# Shaping a minibinder against a Nitrospira Mrr domain

A tryptophan, with its broad indole ring, sits in a loop of our target, a type IV restriction endonuclease Mrr domain-containing protein from Nitrospira tepida. The sequence may cover just one domain.

Target: MVTASQWYSEFYKAYYKDGKIQALENKTKLTDSQWTDGFREFLRRLAGSLGYEVVTEHKAHGGQRFDQTWSKPGETIAIEYENDYTTILSEVKKLCSTNSRLRVLITYCPERNFLSEILNIAQHTIAPEIDKRLGDFSGEFLLIAGGYEWNDWSAIRMVLKAQLDPIRL

Starting binder: MSDRPTNPAEVLFVLLEQAIEPAIRRFRRRMREAGRPPTDADRARLADAIADLLDDASSALRRIL

Predicted starting complex, target first:
């Protein structure tokens, strides 16, 4: 079973090694749709390299649809990516409603005050939704956020009782 | 693994520490691509990026405290 720290480590390593996503990042005229399509394919390649099948619906999630669900026998990982960090609440609620051992939210805080905004969404958007589960929440919630430069990744692991653990690489 | 509640200031400090490395890495890459020693303007841009991170962290810390 993969941990939030292990997942983030593989994500980070793969991101800087994948020639297609790096070429996409360097394009001078890139729409949000083109980025999202390329990022989706990058995550599918990462899933394949780690031995996961990628699906959009899974019975372990009550048929609820995620941007990607990574599946192995006895393990699912629910993944949502939303480029606009100011509109993540519905994704957070959806991720917190599932029984996946690992939930991953990927977003972007492209602001000069991105450290403040990353901490803010973790403390005031995500942690409260986790804590609403009142002990029914198990496993980990992994927040990955791009910073002032779109690809300045930061990651926070969250568990019940608003526990926030930044991931060091 | 520690399961005790995390101090938000400690989280902020770790985020700040880890944001400095990409800033330095981008500076070094730009200097290699330029093929010349850093100018005063190059150094000022790096210093400004670091100052922006520190200002961000300081503002966030005030909101926690």
């Amino acid at each position: 079973m993969v941990t939030a720290s292990q997942w983030y480590s593989e994500f980070y390593k793969a991101y800087y090694k994948d020639g297609k996503i790096q070429a996409l990042e360097n394009k001078t005229k890139l729409t949000d749709s083109q980025w999202t399509d390329g990022f989706r394919e990058f995550l599918r390649r990462l899933a394949g390299s780690l031995g996961y099948e990628v699906v959009t619906e899974h019975k372990a999630h009550g048929g609820q649809r995620f941007d990607q669900t990574w599946s192995k026998p006895g393990e699912t990982i629910a993944i949502e990516y939303e480029n606009d960090y100011t509109t993540i609440l519905s994704e957070v609620k959806k991720l917190c409603s599932t029984n996946s051992r690992l939930r991953v939210l990927i977003t972007y805080c492209p602001e000069r005050n991105f450290l403040s905004e990353i901490l803010n969404i973790a403390q005031h958007t995500i942690a409260p939704e986790i804590d609403k589960r009142l002990g029914d929440f198990s496993g980990e919630f992994l927040l990955i956020a791009g910073g002032y430069e779109w690809n300045d990744w930061s990651a926070i692991r969250m568990v019940l009782k608003a526990q926030l653990d930044p991931i060091r690489l | 693994m520690s399961d005790r509640p995390t101090n938000p200031a400690e989280v902020l400090f770790v985020l700040l520490e880890q944001a400095i490395e990409p800033a330095i890495r981008r500076f070094r890459r730009r200097m290699r691509e330029a093929g010349r020693p850093p100018t005063d303007a190059d150094r000022a841009r790096l210093a400004d990026a670091i100052a922006d991170l520190l200002d961000d962290a300081s503002s966030a810390l005030r909101r926690i405290l």

Nothing here comes from an assay: all structures and effects on binding are model predictions.

The binder has two helices and 65 residues, so higher residue numbers belong to the target; lower ones are the binder's unless marked otherwise. Each mutant is built on the running best and compared with it, beginning with the starting binder.

## D3Y/P8K/D52E

For the D3Y/P8K/D52E mutant, binding probably deteriorates. Asp3 only grazes Gln163, but Pro8 rests against Gln123 and Asp52 forms a salt bridge with Arg112. The mutant cannot be placed reliably, so the cause stays unknown.

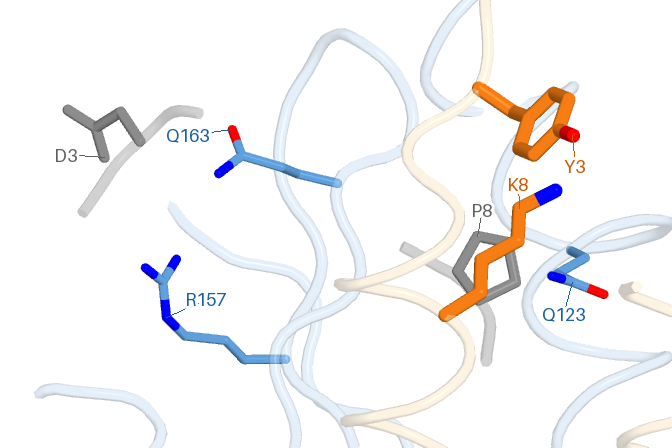
P8K and D3Y near Gln123, Arg157 and Gln163, with old side chains gray, new ones orange and target residues blue. Here and below, any dashes link polar atoms that lie close in one sampled model; the discussion ignores those that don't recur across predictions.

## A19K/R26M

Once A19K/R26M is introduced, the binder is predicted to become weaker. Ala19 lies against Phe114, and Arg26 pairs with Asp152. No dependable structure emerges, though a long, charged lysine may fit poorly beside that aromatic ring.

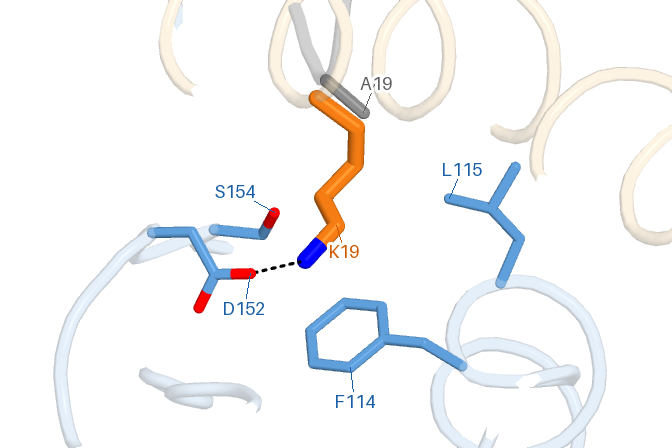
A19K with Phe114, Leu115, Asp152 and Ser154.

## V11I/L15Y

Predicted affinity following V11I/L15Y turns out far lower. On the first helix, Val11 nestles among Leu119, Leu164 and Pro166, while Leu15 meets Ile156. The new binding mode is uncertain, but larger side chains may overfill this hydrophobic patch.

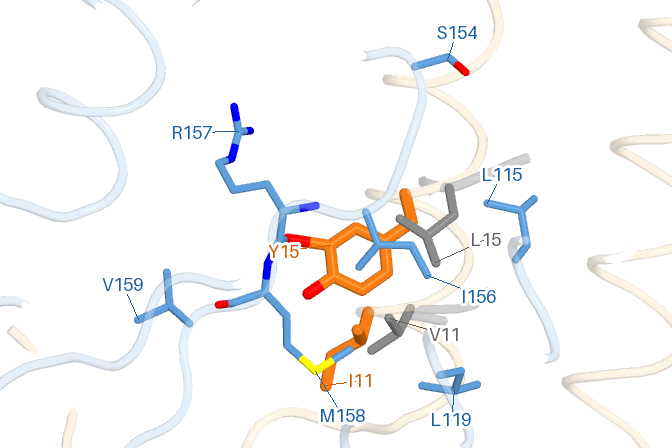
L15Y and V11I with Leu115, Leu119 and Ile156.

## S2T/R4F/D56S

The S2T/R4F/D56S change is expected to hurt binding. Ser2 and Arg4 lie near Gln163, while Asp56, on the second helix, hydrogen-bonds to the backbone of Phe114, Leu115 and Ser116. A short, neutral serine may not sustain that network, although no trustworthy complex is available to check.

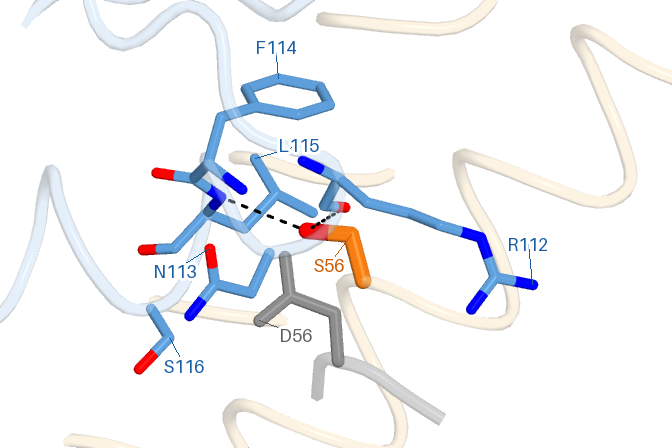
D56S beside the target stretch from Arg112 to Ser116.

## L53F

L53F in the binder is likely on par with the running best. Leucine contacts Phe114 and Leu115, whereas phenylalanine lies against Asn151. Arg26 loses Asp152 but, along with Phe27, gains Trp150, so the trades may cancel. Leu53 stays.

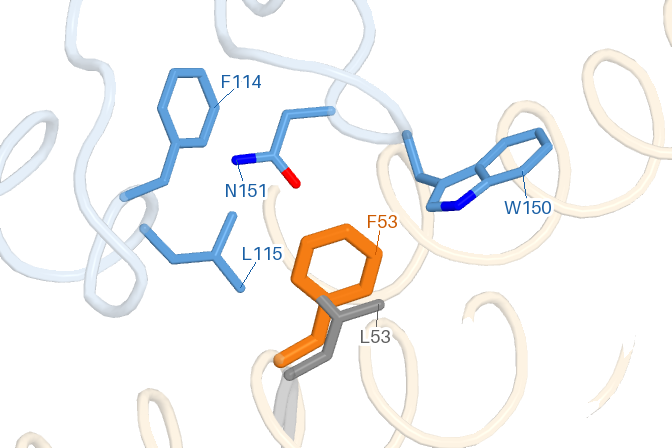
L53F with Phe114, Leu115, Trp150 and Asn151.

## I64G

For the I64G mutant, binding probably improves. Ile64, near the binder's C terminus, leans on Leu119, and glycine makes no lasting contact. Elsewhere, Leu12 gains Leu115 and Gln18 bonds to the Leu169 backbone. Perhaps removing bulk lets the helices settle differently. I64G enters the running best.

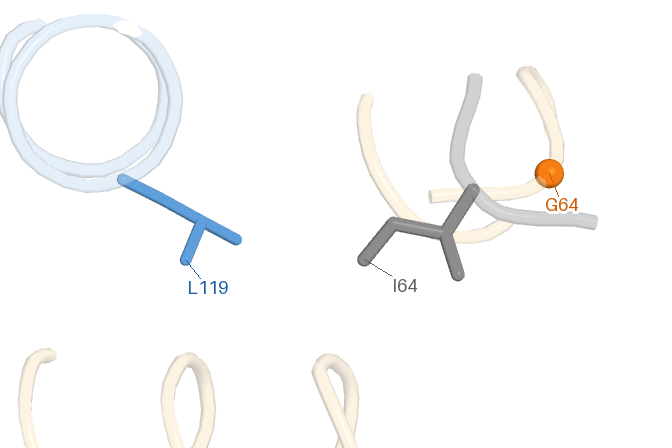
I64G beside Leu119.

## Q18D/P22G

Once Q18D/P22G is introduced, the binder is predicted to become tighter. Asp18 exchanges glutamine's bond to Leu169 for a salt bridge with Arg168, which Glu21 now engages too. Gly22 largely gives up proline's contact with Asp152, and Arg25 replaces Arg26 as that aspartate's partner. Better charge pairing is a plausible explanation, and both substitutions carry forward.

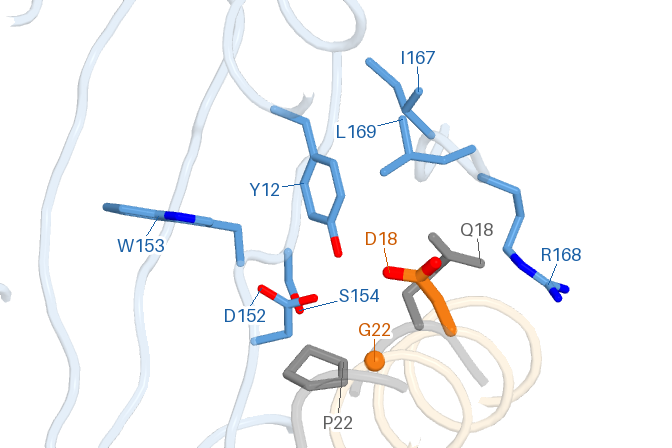
Q18D and P22G with Asp152, Arg168 and Leu169.

## L16Q/A60L

Computed affinity following L16Q/A60L turns out far lower. Leu16 covers Leu115, and Ala60 just brushes Ser116. With no credible structure, we can only suspect a polar glutamine on a greasy surface, a crowded leucine, or both.

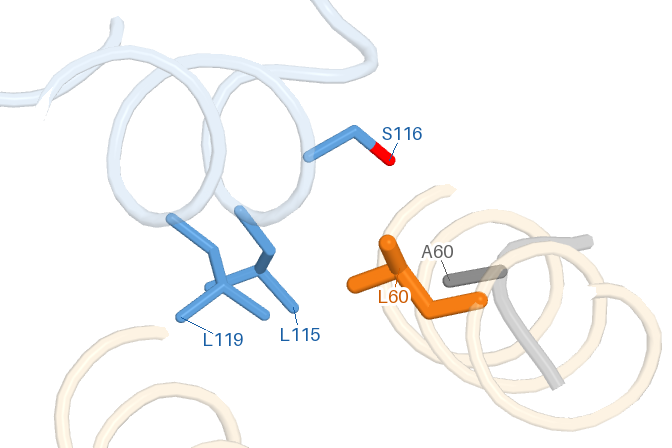
A60L with Leu115, Ser116 and Leu119.

## T6F/D56R

The T6F/D56R change is predicted to be neutral for binding. Phe6 trades threonine's backbone bonds to Ala162 and Leu164 for packing against Leu119, Gln123 and Leu164. Arg56 abandons the aspartate's network and lies against Phe114, Tyr148 and the like-charged Arg112. The binder shifts, and new packing may offset the lost bonds. Neither substitution is kept.

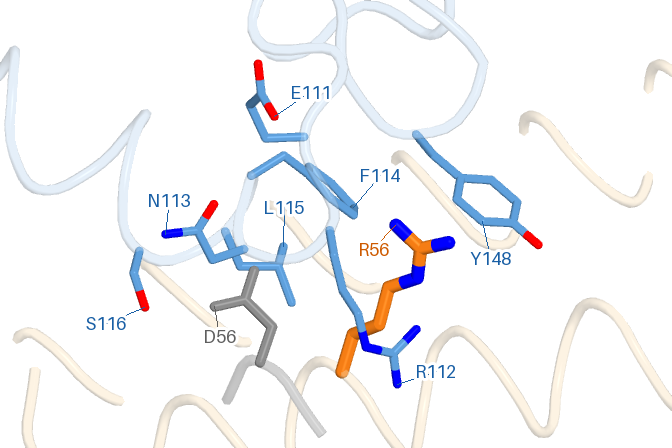
D56R with Arg112, Phe114, Ser116 and Tyr148.

## R29K

R29K in the binder likely matches the running best. Both side chains are long and positive, and both rest on the target's Tyr16, so the swap seems to change little. Arg29 remains.

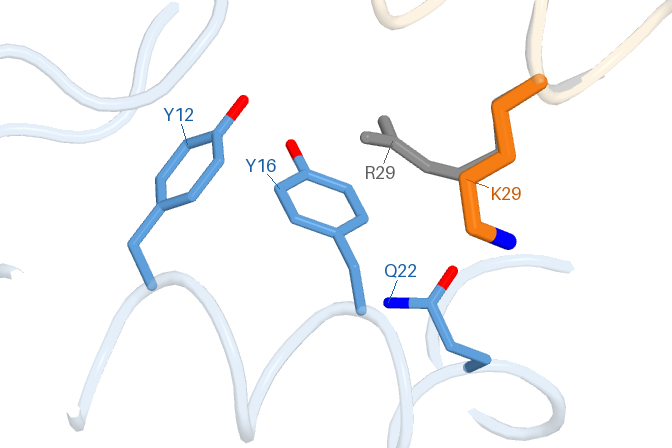
R29K with the target's Tyr12, Tyr16 and Gln22.

## E17A

For the E17A mutant, binding probably deteriorates. Glu17 forms a salt bridge with Arg168, which alanine hardly reaches, and the Leu15 contact with Pro166 also disappears. This single substitution suggests that the acid matters even with Asp18 and Glu21 nearby.

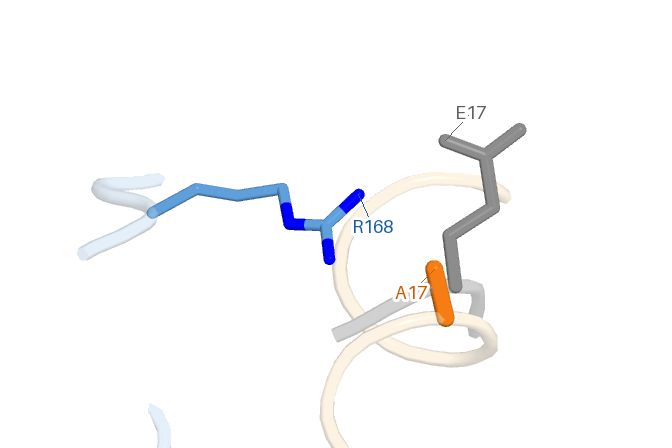
E17A beside Arg168.

## R26Q/R30K/A49V

Once R26Q/R30K/A49V is introduced, the binder is expected to become tighter. Gln26 gives up arginine's bonds to the target's Glu25 and Glu149, keeps its Tyr16 and Trp150, and adds a hydrogen bond to Asp152. An amide, both donor and acceptor, may suit this polar spot. Lys30 still lies on Trp150, and Leu46 gains that ring as Val49 loosens from it. All three carry forward, their separate contributions unresolved.

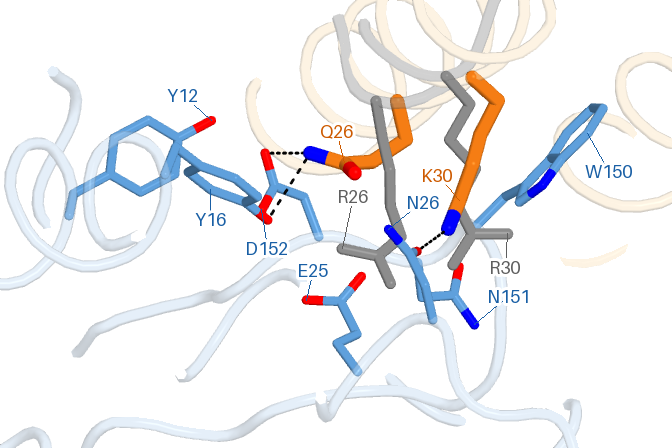
R26Q and R30K with the target's Tyr16, Glu25, Trp150 and Asp152.

## R29Y/L53S

Modelled affinity following R29Y/L53S turns out lower. Tyr29 still meets the target's Tyr16 and Gln22 but cannot keep arginine's salt bridge to the target's Glu25. Ser53 is too small to cover Leu115 as leucine does. Either loss could be responsible.

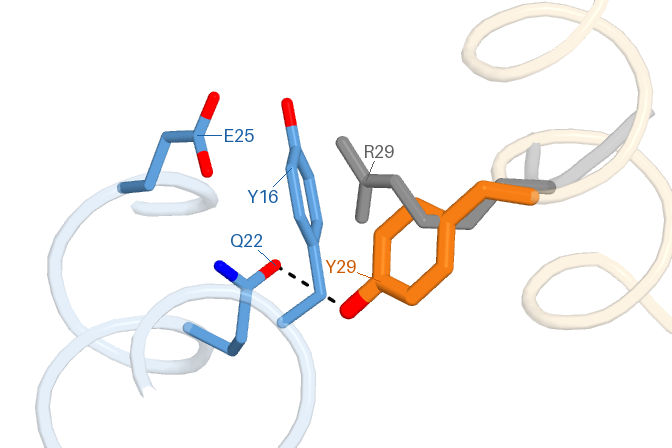
R29Y with the target's Tyr16, Gln22 and Glu25.

## A19F

The A19F change is predicted to hurt binding. Alanine only skims Leu115, whereas phenylalanine presses against Phe114, Leu115 and Ser154. Farther along the helix, Gln26 loses its bond to Asp152 and Arg29 its bond to the target's Gln22. The ring may act as a wedge, gaining local contact at its neighbours' expense.

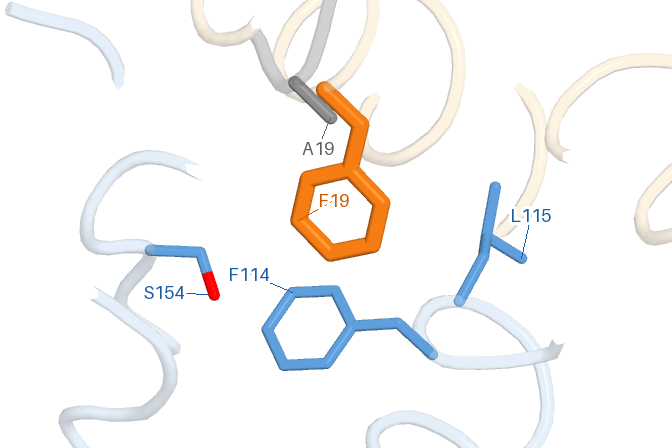
A19F with Phe114, Leu115 and Ser154.

## T6S/K30R

T6S/K30R likely makes a better binder than the running best. Ser6 keeps threonine's bonds to the backbone of Ala162 and Leu164 and also fits against Leu164, while Asp3 gains a salt bridge with Lys161. The restored Arg30 stays on Trp150 and adds a bond to the Glu149 backbone. Either site could supply the gain, and both substitutions are kept.

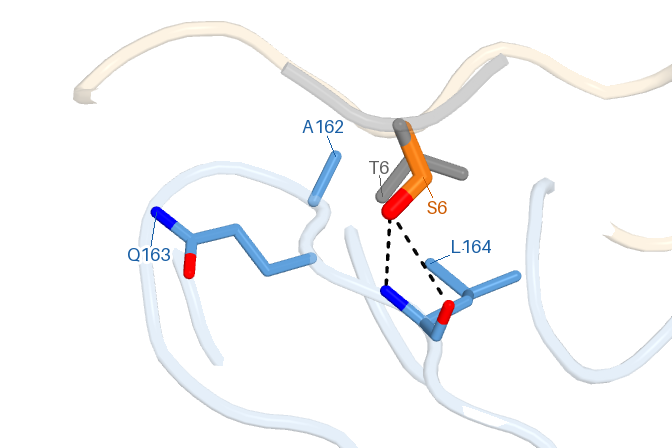
T6S with Ala162, Gln163 and Leu164.

## S6K/L16Y

For the S6K/L16Y mutant, binding probably deteriorates. Lys6 reaches Asp165 but forfeits serine's backbone bonds, and Asp3 loses Lys161. The binder's Tyr16 contacts Leu115 as leucine does. The new salt bridge may not repay the losses, though tyrosine's bulk could also contribute.

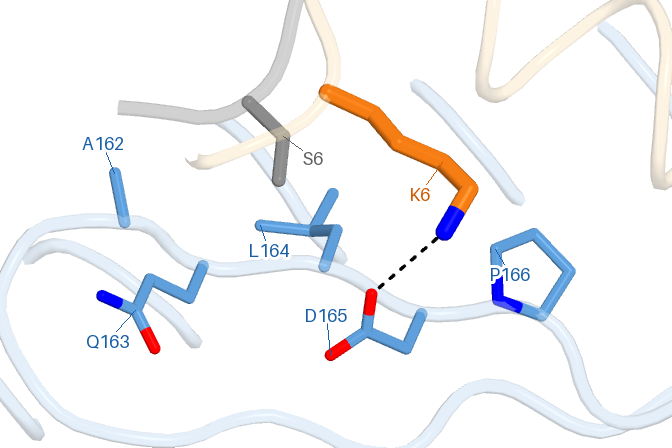
S6K beside the target stretch from Ala162 to Pro166.

## R4D

Once R4D is introduced, the binder is predicted to be neither tighter nor weaker. Both residues make only glancing contact with Lys161 and Gln163, which may be why reversing the charge matters so little. Arg4 stays.

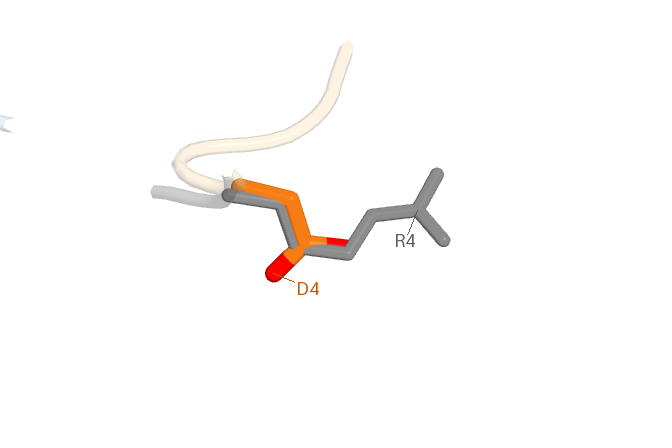
R4D, with no target residue close enough to be drawn.

## D18Q/Q26R

Predicted affinity following D18Q/Q26R turns out lower. Both positions return to their starting residues. Gln18 regains the Leu169 backbone, but position 18 and Glu21 lose their bridges to Arg168. Arg26 pairs with the target's Glu25, while it and Arg25 let go of Asp152. This supports keeping Asp18 and Gln26 together, without ranking them.

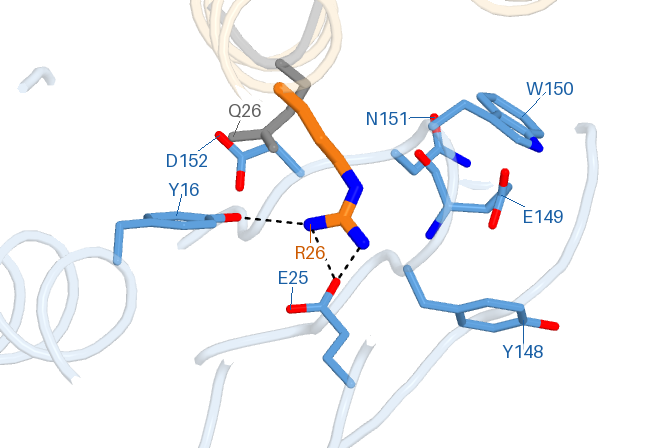
Q26R with the target's Tyr16, Glu25, Trp150 and Asp152.

## What this target wants

The best design overall carries T6S/Q18D/P22G/R26Q/A49V/I64G, with position 30 back at arginine. It is predicted to bind far better than the start, through a confidently modelled interface.

Final binder: MSDRPSNPAEVLFVLLEDAIEGAIRQFRRRMREAGRPPTDADRARLADVIADLLDDASSALRRGL

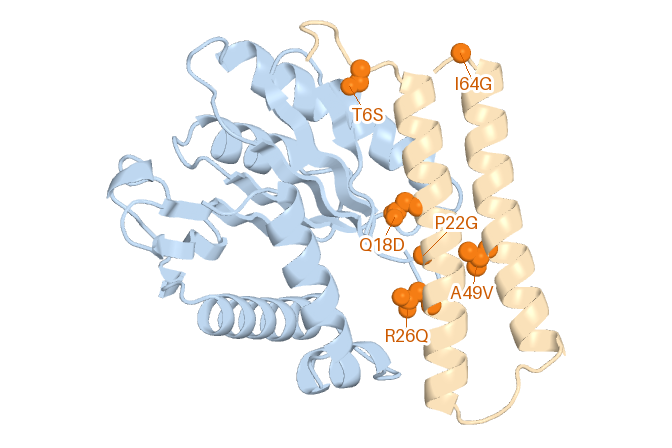
The final complex, with the target pale blue, the binder pale orange and side chains that differ from the start as orange spheres.

The predictions favor moderately sized aliphatic residues at binder positions 11, 15, 16 and 53, covering Leu115, Leu119, Ile156, Leu164 and Pro166, although position 53 also tolerates phenylalanine. They favor acids at 17, 18 and 21 around Arg168, with the clearest evidence for Glu17.

Around Trp150, the favored arrangement has Phe27, Arg30, Arg45 and Leu46 against the ring, with Gln26 and Arg25 bonding to Asp152 and a long, basic residue at 29 on the target's Tyr16. Ser6 and Asp56 hold exposed target backbone, though a shifted binding mode does comparably without those bonds. Glycine suits position 64 and is accepted at 22.

The predictions argue against bulk at 19 and against removing the acid at 17. Less certainly, since these substitutions come in combinations, they discourage enlarging 11, 15 or 60, placing lysine at 6, and putting polar residues at 16 or 53.